# Fitting an antibody to a Pelagicoccus GAF domain

A surface that mixes charged and nonpolar groups poses a difficult chemical problem: a binder must cover the nonpolar parts while giving a partner to each polar group it takes out of water. The target here, a GAF domain-containing protein from Pelagicoccus, offers such a surface, with acidic and basic side chains among aromatic rings, leucines and exposed loop backbone.

Target sequence, possibly one domain of the protein: MNENYLPTDSSVLNDPKRLEAIANLGLFSEEVRKSLDGITERAAVRFNLPVSLVTAVLHDTQFFVSSYGLEAGWLADARGTPIEWSFCRFAVEERREFVVGVPGAEERVRGNPLVTEGLIGCYAGVPLISTSGNALGTLCVIGPKVRVFAEDEIQELKRLGEMAVREIERLAQLGN

Starting antibody Fv, heavy-chain and light-chain variable domains: VH: EVQLVESGGGLVQPGGSLRLSCAASGFTSFLNAFHWVRQAPGKGLEWVAAISVYSGSTYYADSVKGRFTISADTSKNTAYLQMNSLRAEDTAVYYCSRYDYAEMTAVWGQGTLVTVSS VL: DIQMTQSPSSLSASVGDRVTITCRASQDIRNSLAWYQQKPGKAPKLLIYSASRLASGVPSRFSGSRSGTDFTLTISSLQPEDFATYYCQQSNSYPYTFGQGTKVEIK

Backbone model:
């Protein structure tokens, strides 16, 4: 990150109840990943975009719980990013969709290395809200070109996000 | 137009060296990896090497490790394959390839022939 | 290394036939599977990426599917321009690996 991209002090990201809820859901298991892979594939296909992710947004990192369209390479090696590169953090902090059709025009992300290096040209993400009210992360779609996202597309992404939460919580209950 | 152009192929004796170039133009993402893939006459495709432009990490097929070195010059949007200690079994058409995420496709050059023969 | 086992190695078919080609990965590769078409003297052409997605400009008679580690390329009605060699490739992890190829010939 460049030194002028100041970190946002976020009580939401650092909330101990939220972080404990994420830890207790077993999000890092192979079983959760496999269950969510159908949802990330469906999102990428529905939007005709190359990438879809389910992310867990921690206080200092974001973790890729499920990914569609990422190839072996720099992102796959890390299994996530520092929080400073996260678009998903904004959906989590605000507890509503974060939709960026033109990242160069969005102040919060235009200096982001993923934007300046040409990897994110559009983004739409919806927060994954648990039944206990904790924002865990996002379901998102990513493409390399600017794009307008229609309201009905965002509503479909929200429905897919709700399915993802139901699968996460179902699997956590089975592990108990 | 998105394009990859290979150059540097030719005839070389066993034990010799050769350097291939892959010049890229028209890509909108600058971090996509470069890949080298080869095809021996009458044979299938064999992945050879890749370089991640973002991280600088390099990867090689076992058949070429220690003999081939992939590199990139980001200022010229060009990748190179330095091939040392060449063997007859390295005879192939060498293709350069990159993913084009903007068009949701892979782009290939037309290939450059390397012949290793005494 | 991930082995990609492609079958058949060759087949003969007529224009209008439905053709299927299969690829099996030696371990889980998620959806990181591509199908390529190659004609003699030409570079490979991407047909299918991410197991089931059509690449730009590829006719809808081509389709890809996945069941676990088994992947299938289908040509629903073979055309004269489809006589070629087809390869699968995994891109889940380095080293990337190709299947052995399937040559589709005129019957």
């Amino acid at each position: 990150m460049n030194e002028n991209y100041l970190p946002t002090d976020s009580s939401v990201l650092n909330d101990p109840k939220r972080l404990e809820a994420i830890a207790n859901l077993g999000l890092f298991s192979e079983e959760v990943r496999k269950s969510l892979d159908g949802i990330t594939e469906r999102a990428a296909v529905r939007f005709n975009l190359p990438v879809s992710l389910v992310t867990a947004v921690l206080h200092d990192t974001q973790f890729f719980v499920s990914s569609y369209g990422l190839e072996a390479g720099w992102l796959a090696d890390a299994r996530g990013t520092p929080i400073e590169w996260s678009f998903c953090r904004f959906a989590v902090e605000e507890r509503r969709e974060f939709v960026v059709g033109v990242p160069g025009a969005e102040e919060r992300v235009r200096g982001n290395p993923l934007v300046t290096e040409g990897l994110i040209g559009c983004y739409a993400g919806v927060p994954l809200i648990s039944t206990s009210g904790n924002a865990l992360g996002t379901l998102c779609v990513i493409g390399p070109k600017v794009r307008v996202f229609a309201e009905d597309e965002i509503q479909e992404l929200k429905r897919l996000g709700e399915m993802a939460v139901r699968e996460i919580e179902r699997l956590a209950q089975l592990g108990n | 137009e998105v394009q990859l152009v290979e150059s540097g192929g030719g005839l070389v004796q066993p034990g010799g060296s050769l350097r291939l170039s892959c010049a890229a133009s028209g890509f909108t993402s600058f971090l996509n990896a470069f890949h080298w893939v080869r095809q021996a006459p009458g044979k299938g495709l064999e992945w050879v090497a890749a370089i991640s432009v973002y991280s600088g990490s390099t990867y090689y097929a076992d058949s070429v490790k220690g003999r081939f070195t992939i590199s990139a010059d980001t200022s010229k949007n060009t990748a190179y394959l330095q091939m040392n200690s060449l063997r007859a079994e390295d005879t192939a058409v060498y293709y350069c390839s990159r993913y084009d995420y903007a068009e949701m496709t892979a782009v290939w050059g037309q290939g450059t022939l390397v012949t290793v023969s005494s | 290394d991930i082995q990609m086992t492609q079958s058949p190695s060759s087949l003969s078919a007529s224009v209008g036939d439905r053709v299927t080609i299969t690829c099996r990965a030696s371990q889980d590769i998620r959806n990181s599977l591509a199908w390529y078409q190659q004609k003699p003297g030409k570079a490979p052409k991407l047909l299918i990426y991410s197991a089931s997605r059509l690449a730009s400009g590829v006719p809808s008679r081509f389709s890809g599917s996945r069941s676990g580690t088994d992947f299938t390329l289908t040509i629903s009605s073979l055309q004269p321009e489809d006589f070629a060699t087809y390869y699968c490739q995994q891109s889940n992890s380095y080293p990337y690996t190709f299947g052995q190829g399937t040559k589709v010939e005129i019957k």

All structures and effects on binding are a prediction model's estimates, not measurements. Numbering is sequential along each chain, with no antibody scheme applied. Each design is compared with the parent sequence, the best one found up to that point.

## Design 1

If heavy-chain serine 29 to proline and light-chain asparagine 31 to arginine are introduced, predicted binding is severely impaired. In the parent, Ser29 grazes the target's Glu117 loop, while Asn31 hydrogen-bonds to target Glu41 and rests against target Tyr68. The variant has no reliable pose. Proline may constrain CDR-H1, or arginine may be too long for its site, but the paired replacements cannot be judged separately.

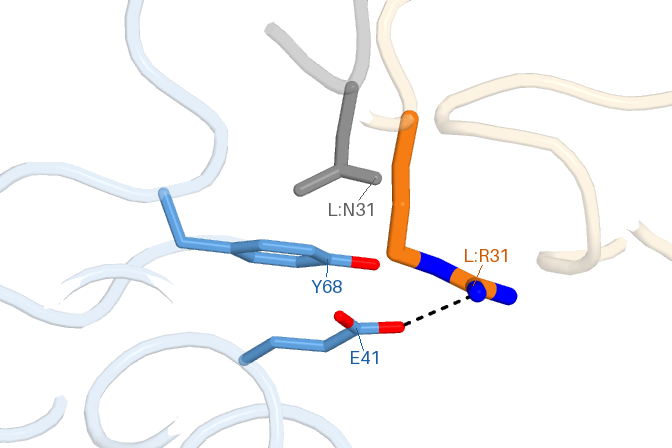
Light-chain asparagine 31 to arginine near target Glu41 and Tyr68, with the old side chain gray, the new one orange and target residues blue. Each close-up shows one of several predicted models, with close polar atoms joined by dashes; the description keeps to bonds found in a majority of the models.

## Design 2

For the variant with heavy-chain tyrosine 54 to phenylalanine and tyrosine 101 to valine, the computed strength of binding shrinks sharply. Tyr54 in CDR-H2 originally lies against target Trp85, and Tyr101 in CDR-H3 against target Pro50 and Pro144. No dependable complex emerges. Phenylalanine gives up only a hydroxyl, whereas valine gives up the whole ring, making position 101 the likelier, though unproven, cause.

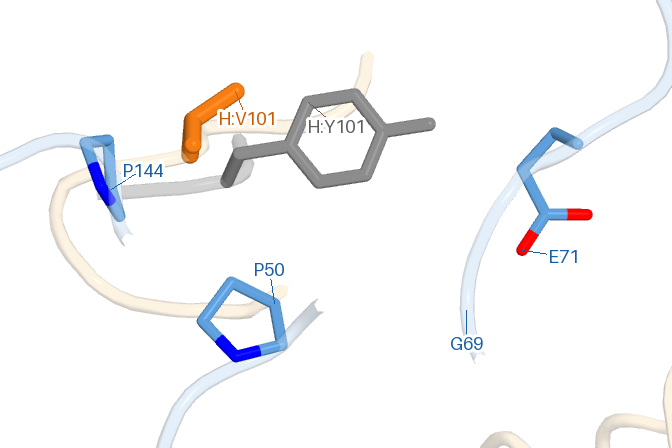
Heavy-chain tyrosine 101 to valine, overlaid on the parent's pose, with target Pro50, Gly69, Glu71 and Pro144.

## Design 3

With light-chain serine 50 to glutamine and arginine 53 to threonine in place, modelled binding is weaker than for the parent sequence. Both lie in CDR-L2. Gln50 touches target Tyr68 and Gly69 but lacks serine's backbone hydrogen bond to Tyr68. Arg53 reaches across target Val45 to hydrogen-bond with target Asn48 and the Leu49 backbone, whereas the short threonine makes no lasting contact. The lost polar links plausibly explain the decline.

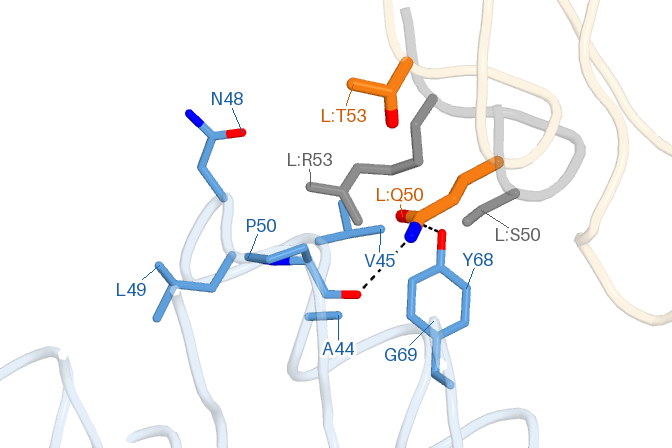
Light-chain serine 50 to glutamine and arginine 53 to threonine, with target Val45, Asn48, Leu49, Tyr68 and Gly69.

## Design 4

In terms of binding, light-chain arginine 30 to tyrosine with serine 50 to arginine is predicted to make the antibody far inferior to the parent sequence. Arg30 starts close to the like charge of target Arg33, and Ser50 sits against target Tyr68. The variant cannot be placed with confidence. As with glutamine, a long side chain at position 50 may fit poorly, although neither replacement there is tested alone.

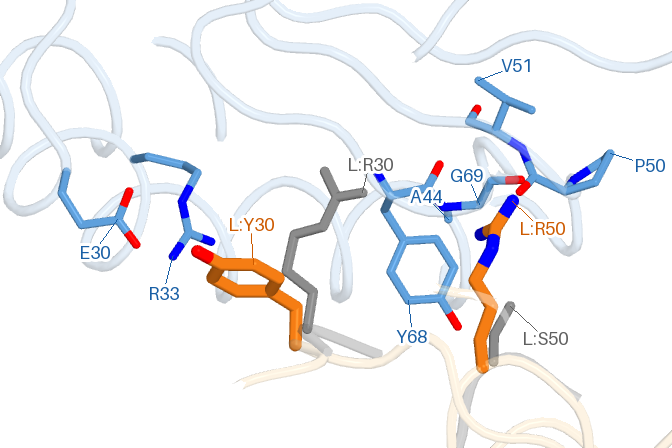
Light-chain arginine 30 to tyrosine and serine 50 to arginine, overlaid on the parent's pose, with target residues including Arg33, Tyr68 and Gly69.

## Design 5

Light-chain arginine 30 to aspartate, on its own, brings a large loss in predicted affinity. This CDR-L1 replacement turns the repulsion with target Arg33 into a salt bridge, but also puts a carboxylate beside target Asp37. Arginine may suit the wider, partly acidic neighborhood better than its nearest partner suggests.

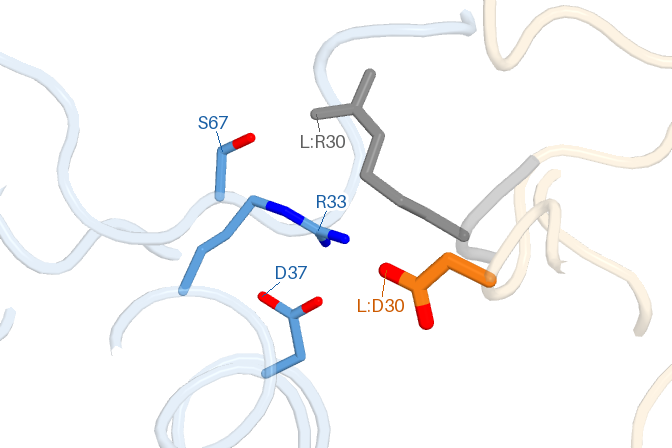
Light-chain arginine 30 to aspartate, with target Arg33, Asp37 and Ser67.

## Design 6

If heavy-chain tyrosine 59 to lysine accompanies light-chain arginine 30 to aspartate, the computed verdict is severe impairment. The parent's Tyr59 hydrogen-bonds to target Asp77, and its Arg30 lies near target Arg33. Lysine could in principle pair with Asp77, but no trustworthy pose shows this. Since Asp30 is already damaging alone, little can be concluded about lysine.

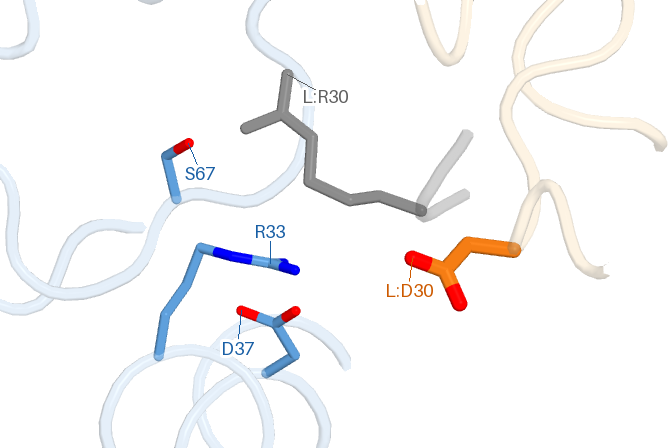
Light-chain arginine 30 to aspartate in design 6, with target Arg33, Asp37 and Ser67.

## Design 7

For light-chain serine 91 to tyrosine with tyrosine 96 to tryptophan, predicted binding weakens. In CDR-L3, Tyr91 extends serine's contact with target Glu71 to target Ala72, while Trp96, like the tyrosine before it, only brushes Glu71. Elsewhere, light-chain Asn31 leaves target Tyr68, and light-chain Arg53 exchanges its hydrogen bond to the target Leu49 backbone for one to Tyr68. The added bulk may shift the light chain.

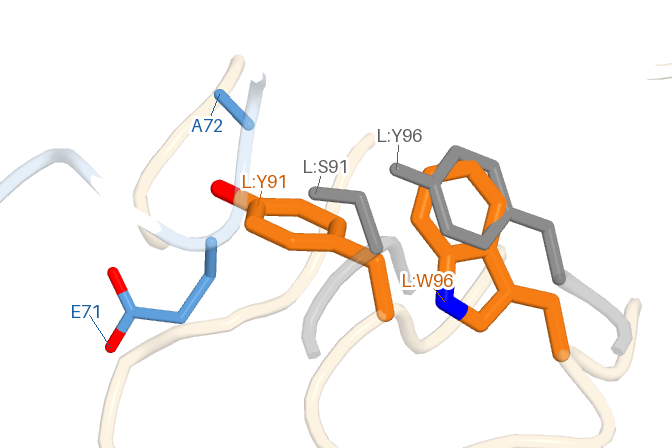
Light-chain serine 91 to tyrosine and tyrosine 96 to tryptophan, with target Glu71 and Ala72.

## Design 8

With heavy-chain leucine 31 to tyrosine and light-chain asparagine 92 to lysine in place, expected binding is much weaker than for the parent sequence. Leu31 nestles against target Glu117 and Leu119, while Asn92 has no stable partner. The variant's position is unresolved. A rigid, polar-tipped ring may not fit where leucine does, though lysine could also contribute.

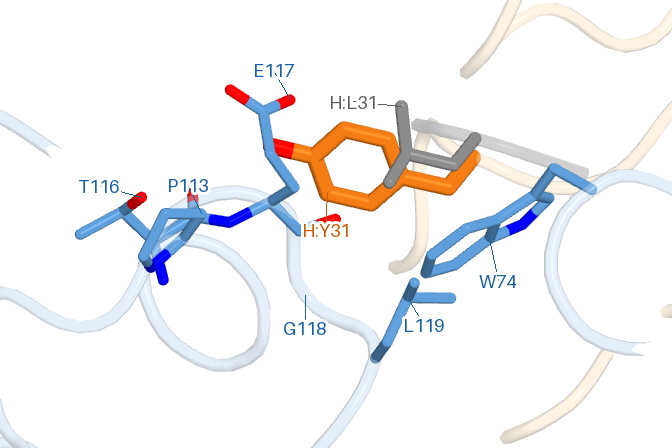
Heavy-chain leucine 31 to tyrosine, overlaid on the parent's pose, with target residues including Trp74, Glu117 and Leu119.

## Design 9

Light-chain serine 32 to valine with asparagine 92 to methionine leaves the antibody inferior to the parent sequence in modelled binding. Val32 presses on target Glu71, which serine only skims, and position 92 remains unengaged. Light-chain Arg30 gains a salt bridge to target Asp37. These contacts do not explain the loss, although a nonpolar valine may be a poor neighbor for a carboxylate.

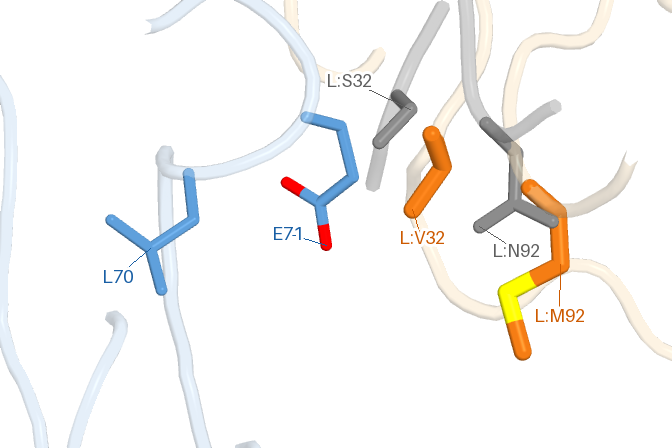
Light-chain serine 32 to valine and asparagine 92 to methionine, with target Leu70 and Glu71.

## Design 10

The variant with light-chain serine 91 to arginine and asparagine 92 to phenylalanine shows a large loss in computed affinity. The parent touches target Glu71 through Ser91, with Asn92 uninvolved. Despite arginine's complementary charge, no convincing complex forms. Together with design 7, this suggests limited room at position 91, though both designs carry another replacement.

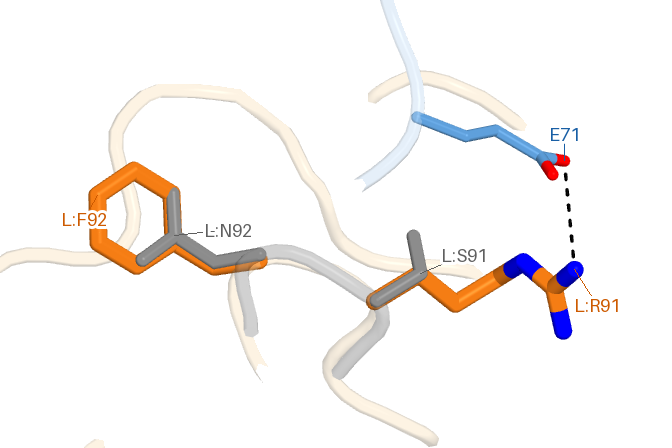
Light-chain serine 91 to arginine and asparagine 92 to phenylalanine, with target Glu71.

## Design 11

If light-chain arginine 30 to aspartate and asparagine 92 to histidine are introduced, binding is predicted to suffer greatly. Asp30 again pairs with target Arg33 at the price of approaching target Asp37. His92, like asparagine, finds no steady partner. Even a new salt bridge from light-chain Asp28 to target Lys34 does not appear to offset the replacement of Arg30.

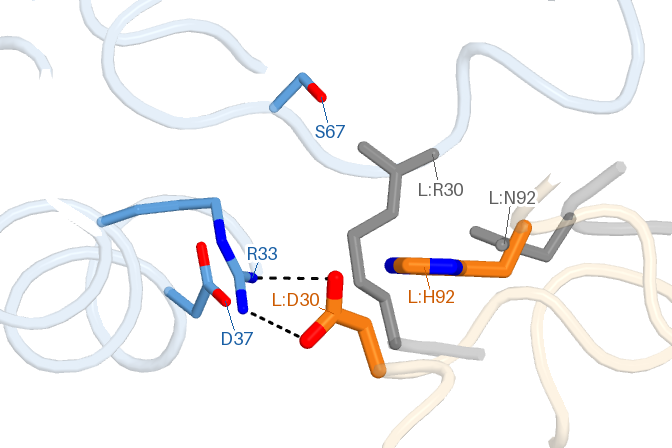
Light-chain arginine 30 to aspartate and asparagine 92 to histidine, with target Arg33, Asp37 and Ser67.

## Design 12

For the heavy-chain serine 29 to tyrosine variant, the predicted strength of binding persists about unchanged. Serine's glancing contact gives way to a ring lying against target Trp74, Gly118 and Leu119, but heavy-chain Leu31 loses its hold on Leu119. Gain and loss seem to cancel, and the starting sequence remains the parent.

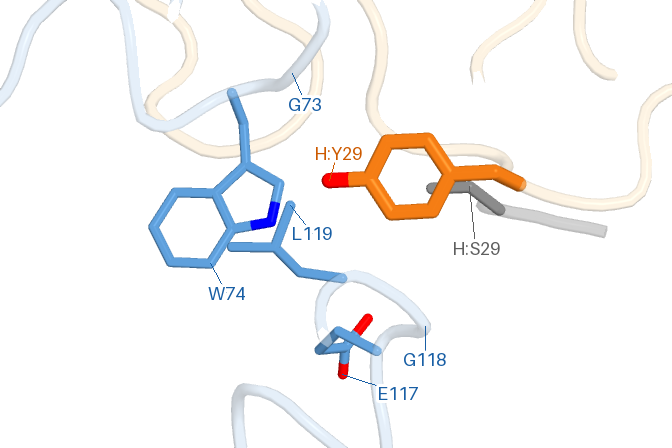
Heavy-chain serine 29 to tyrosine, with target Gly73, Trp74, Glu117, Gly118 and Leu119.

## Design 13

With heavy-chain phenylalanine 30 to serine in place, modelled binding is stronger than for the parent sequence. The phenyl ring hardly meets target Glu117, whereas serine hydrogen-bonds to it. Neighboring heavy-chain Ser29 also gains a hydrogen bond to the Glu117 backbone. A small polar residue apparently suits this acidic spot and lets CDR-H1 settle against it. This design becomes the parent.

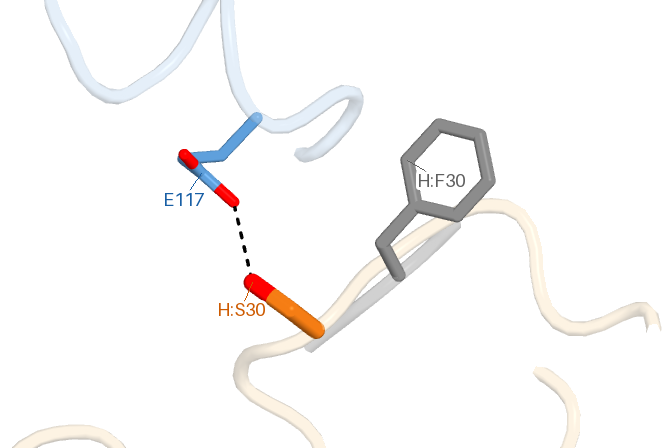
Heavy-chain phenylalanine 30 to serine, with target Glu117.

## Design 14

Heavy-chain tyrosine 99 to tryptophan with tyrosine 101 to phenylalanine makes the antibody superior to the parent sequence in expected binding. Trp99 keeps tyrosine's contact with target Ala72, adds Gly73 and hydrogen-bonds to the Ala72 backbone.

In the current parent, Tyr101 sits among target Pro50, Trp74, Leu119, Gly143 and Pro144. Phe101 retains these neighbors and adds target Val51, while giving up a hydrogen bond to the Leu119 backbone. This largely nonpolar pocket seems to need the ring, absent in design 2, more than the hydroxyl. Both replacements are carried forward, with their individual shares unknown.

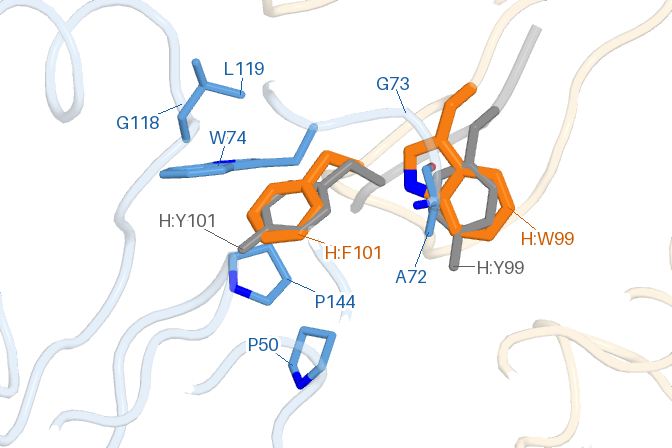
Heavy-chain tyrosine 99 to tryptophan and tyrosine 101 to phenylalanine, with target residues including Pro50, Ala72, Trp74, Leu119 and Pro144.

## Design 15

Heavy-chain valine 53 to glycine with light-chain serine 52 to threonine yields a gain in predicted affinity. Neither position engages the target steadily, before or after. Instead, heavy-chain Leu31 gains target Leu75 and Trp85, and heavy-chain Phe101 gains target Gly73, while heavy-chain Trp99 loses its bond to the target Ala72 backbone. The effect is presumably indirect, perhaps because glycine lets neighboring loops settle, but neither replacement is isolated. Both enter the parent sequence.

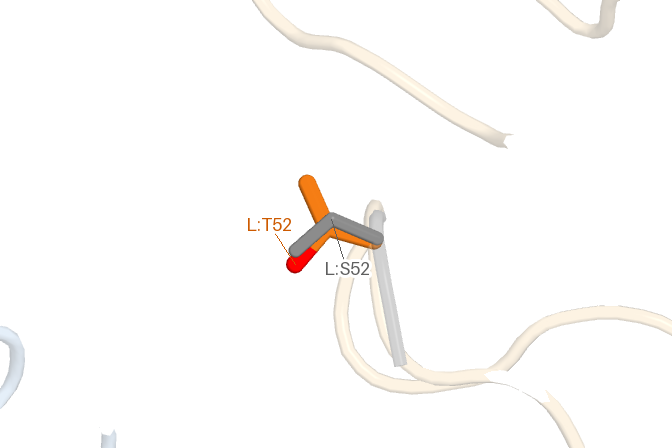
Light-chain serine 52 to threonine, with no target residue close enough to be drawn.

## Design 16

If heavy-chain threonine 28 to asparagine is introduced, the computed verdict is impairment. Threonine lightly touches target Glu117 and Gly118, and asparagine only Glu117. Farther along CDR-H1, Leu31 loses target Leu75 and Trp85, and Asn32 loses a hydrogen bond to the target Gly73 backbone. Threonine may help hold the loop's shape, and it is retained.

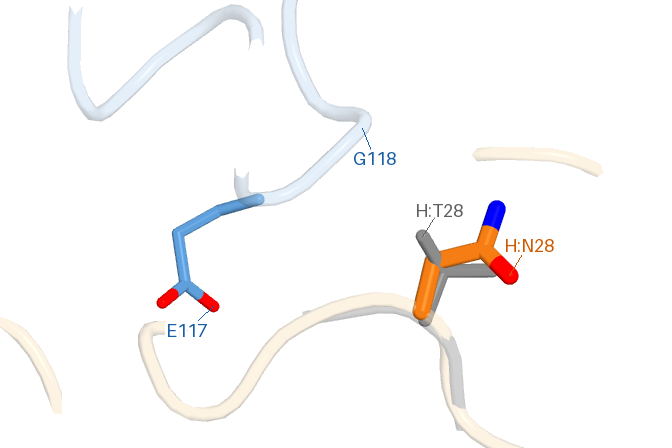
Heavy-chain threonine 28 to asparagine, with target Glu117 and Gly118.

## The resulting antibody

Design 15 is the best overall, with a confidently modelled interface and far better predicted binding than the start. It carries heavy-chain Ser30, Gly53, Trp99 and Phe101, and light-chain Thr52.

Final sequence: VH: EVQLVESGGGLVQPGGSLRLSCAASGFTSSLNAFHWVRQAPGKGLEWVAAISGYSGSTYYADSVKGRFTISADTSKNTAYLQMNSLRAEDTAVYYCSRWDFAEMTAVWGQGTLVTVSS VL: DIQMTQSPSSLSASVGDRVTITCRASQDIRNSLAWYQQKPGKAPKLLIYSATRLASGVPSRFSGSRSGTDFTLTISSLQPEDFATYYCQQSNSYPYTFGQGTKVEIK

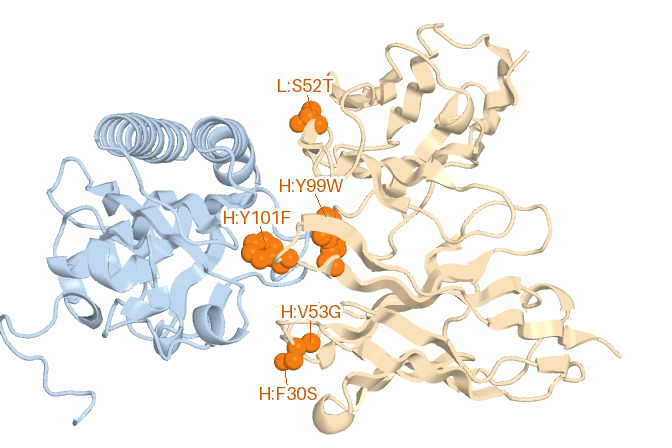
The whole final complex, with the target pale blue, the antibody pale orange and side chains that differ from the start as orange spheres.

## What the target wants

In the heavy chain, the predictions favor an aromatic ring at 101 for the pocket between target Pro50 and Pro144, tryptophan at 99 against target Ala72 and Gly73, and leucine at 31 against target Leu75, Trp85 and Leu119. Tyr54 also covers Trp85. Hydroxyls serve the acidic groups: heavy-chain Ser29 and Ser30 meet target Glu117, while Ser52, Ser55 and Tyr59 meet target Asp77. Heavy-chain Glu103 pairs with target Lys145.

In the light chain, the predictions favor keeping arginine at 30, a long hydrogen-bond donor at 53 for target Asn48, and small polar residues at 31 and 50 beside target Tyr68 and at 32 and 91 beside target Glu71. Most of these preferences rest on paired replacements and remain tentative.

The predictions argue against aspartate at light-chain 30, asparagine at heavy-chain 28 and, less certainly, extra bulk around target Tyr68 and Glu71 or loss of the ring at heavy-chain 101. A new contact appears to help only when the surrounding charges and loops can accommodate it.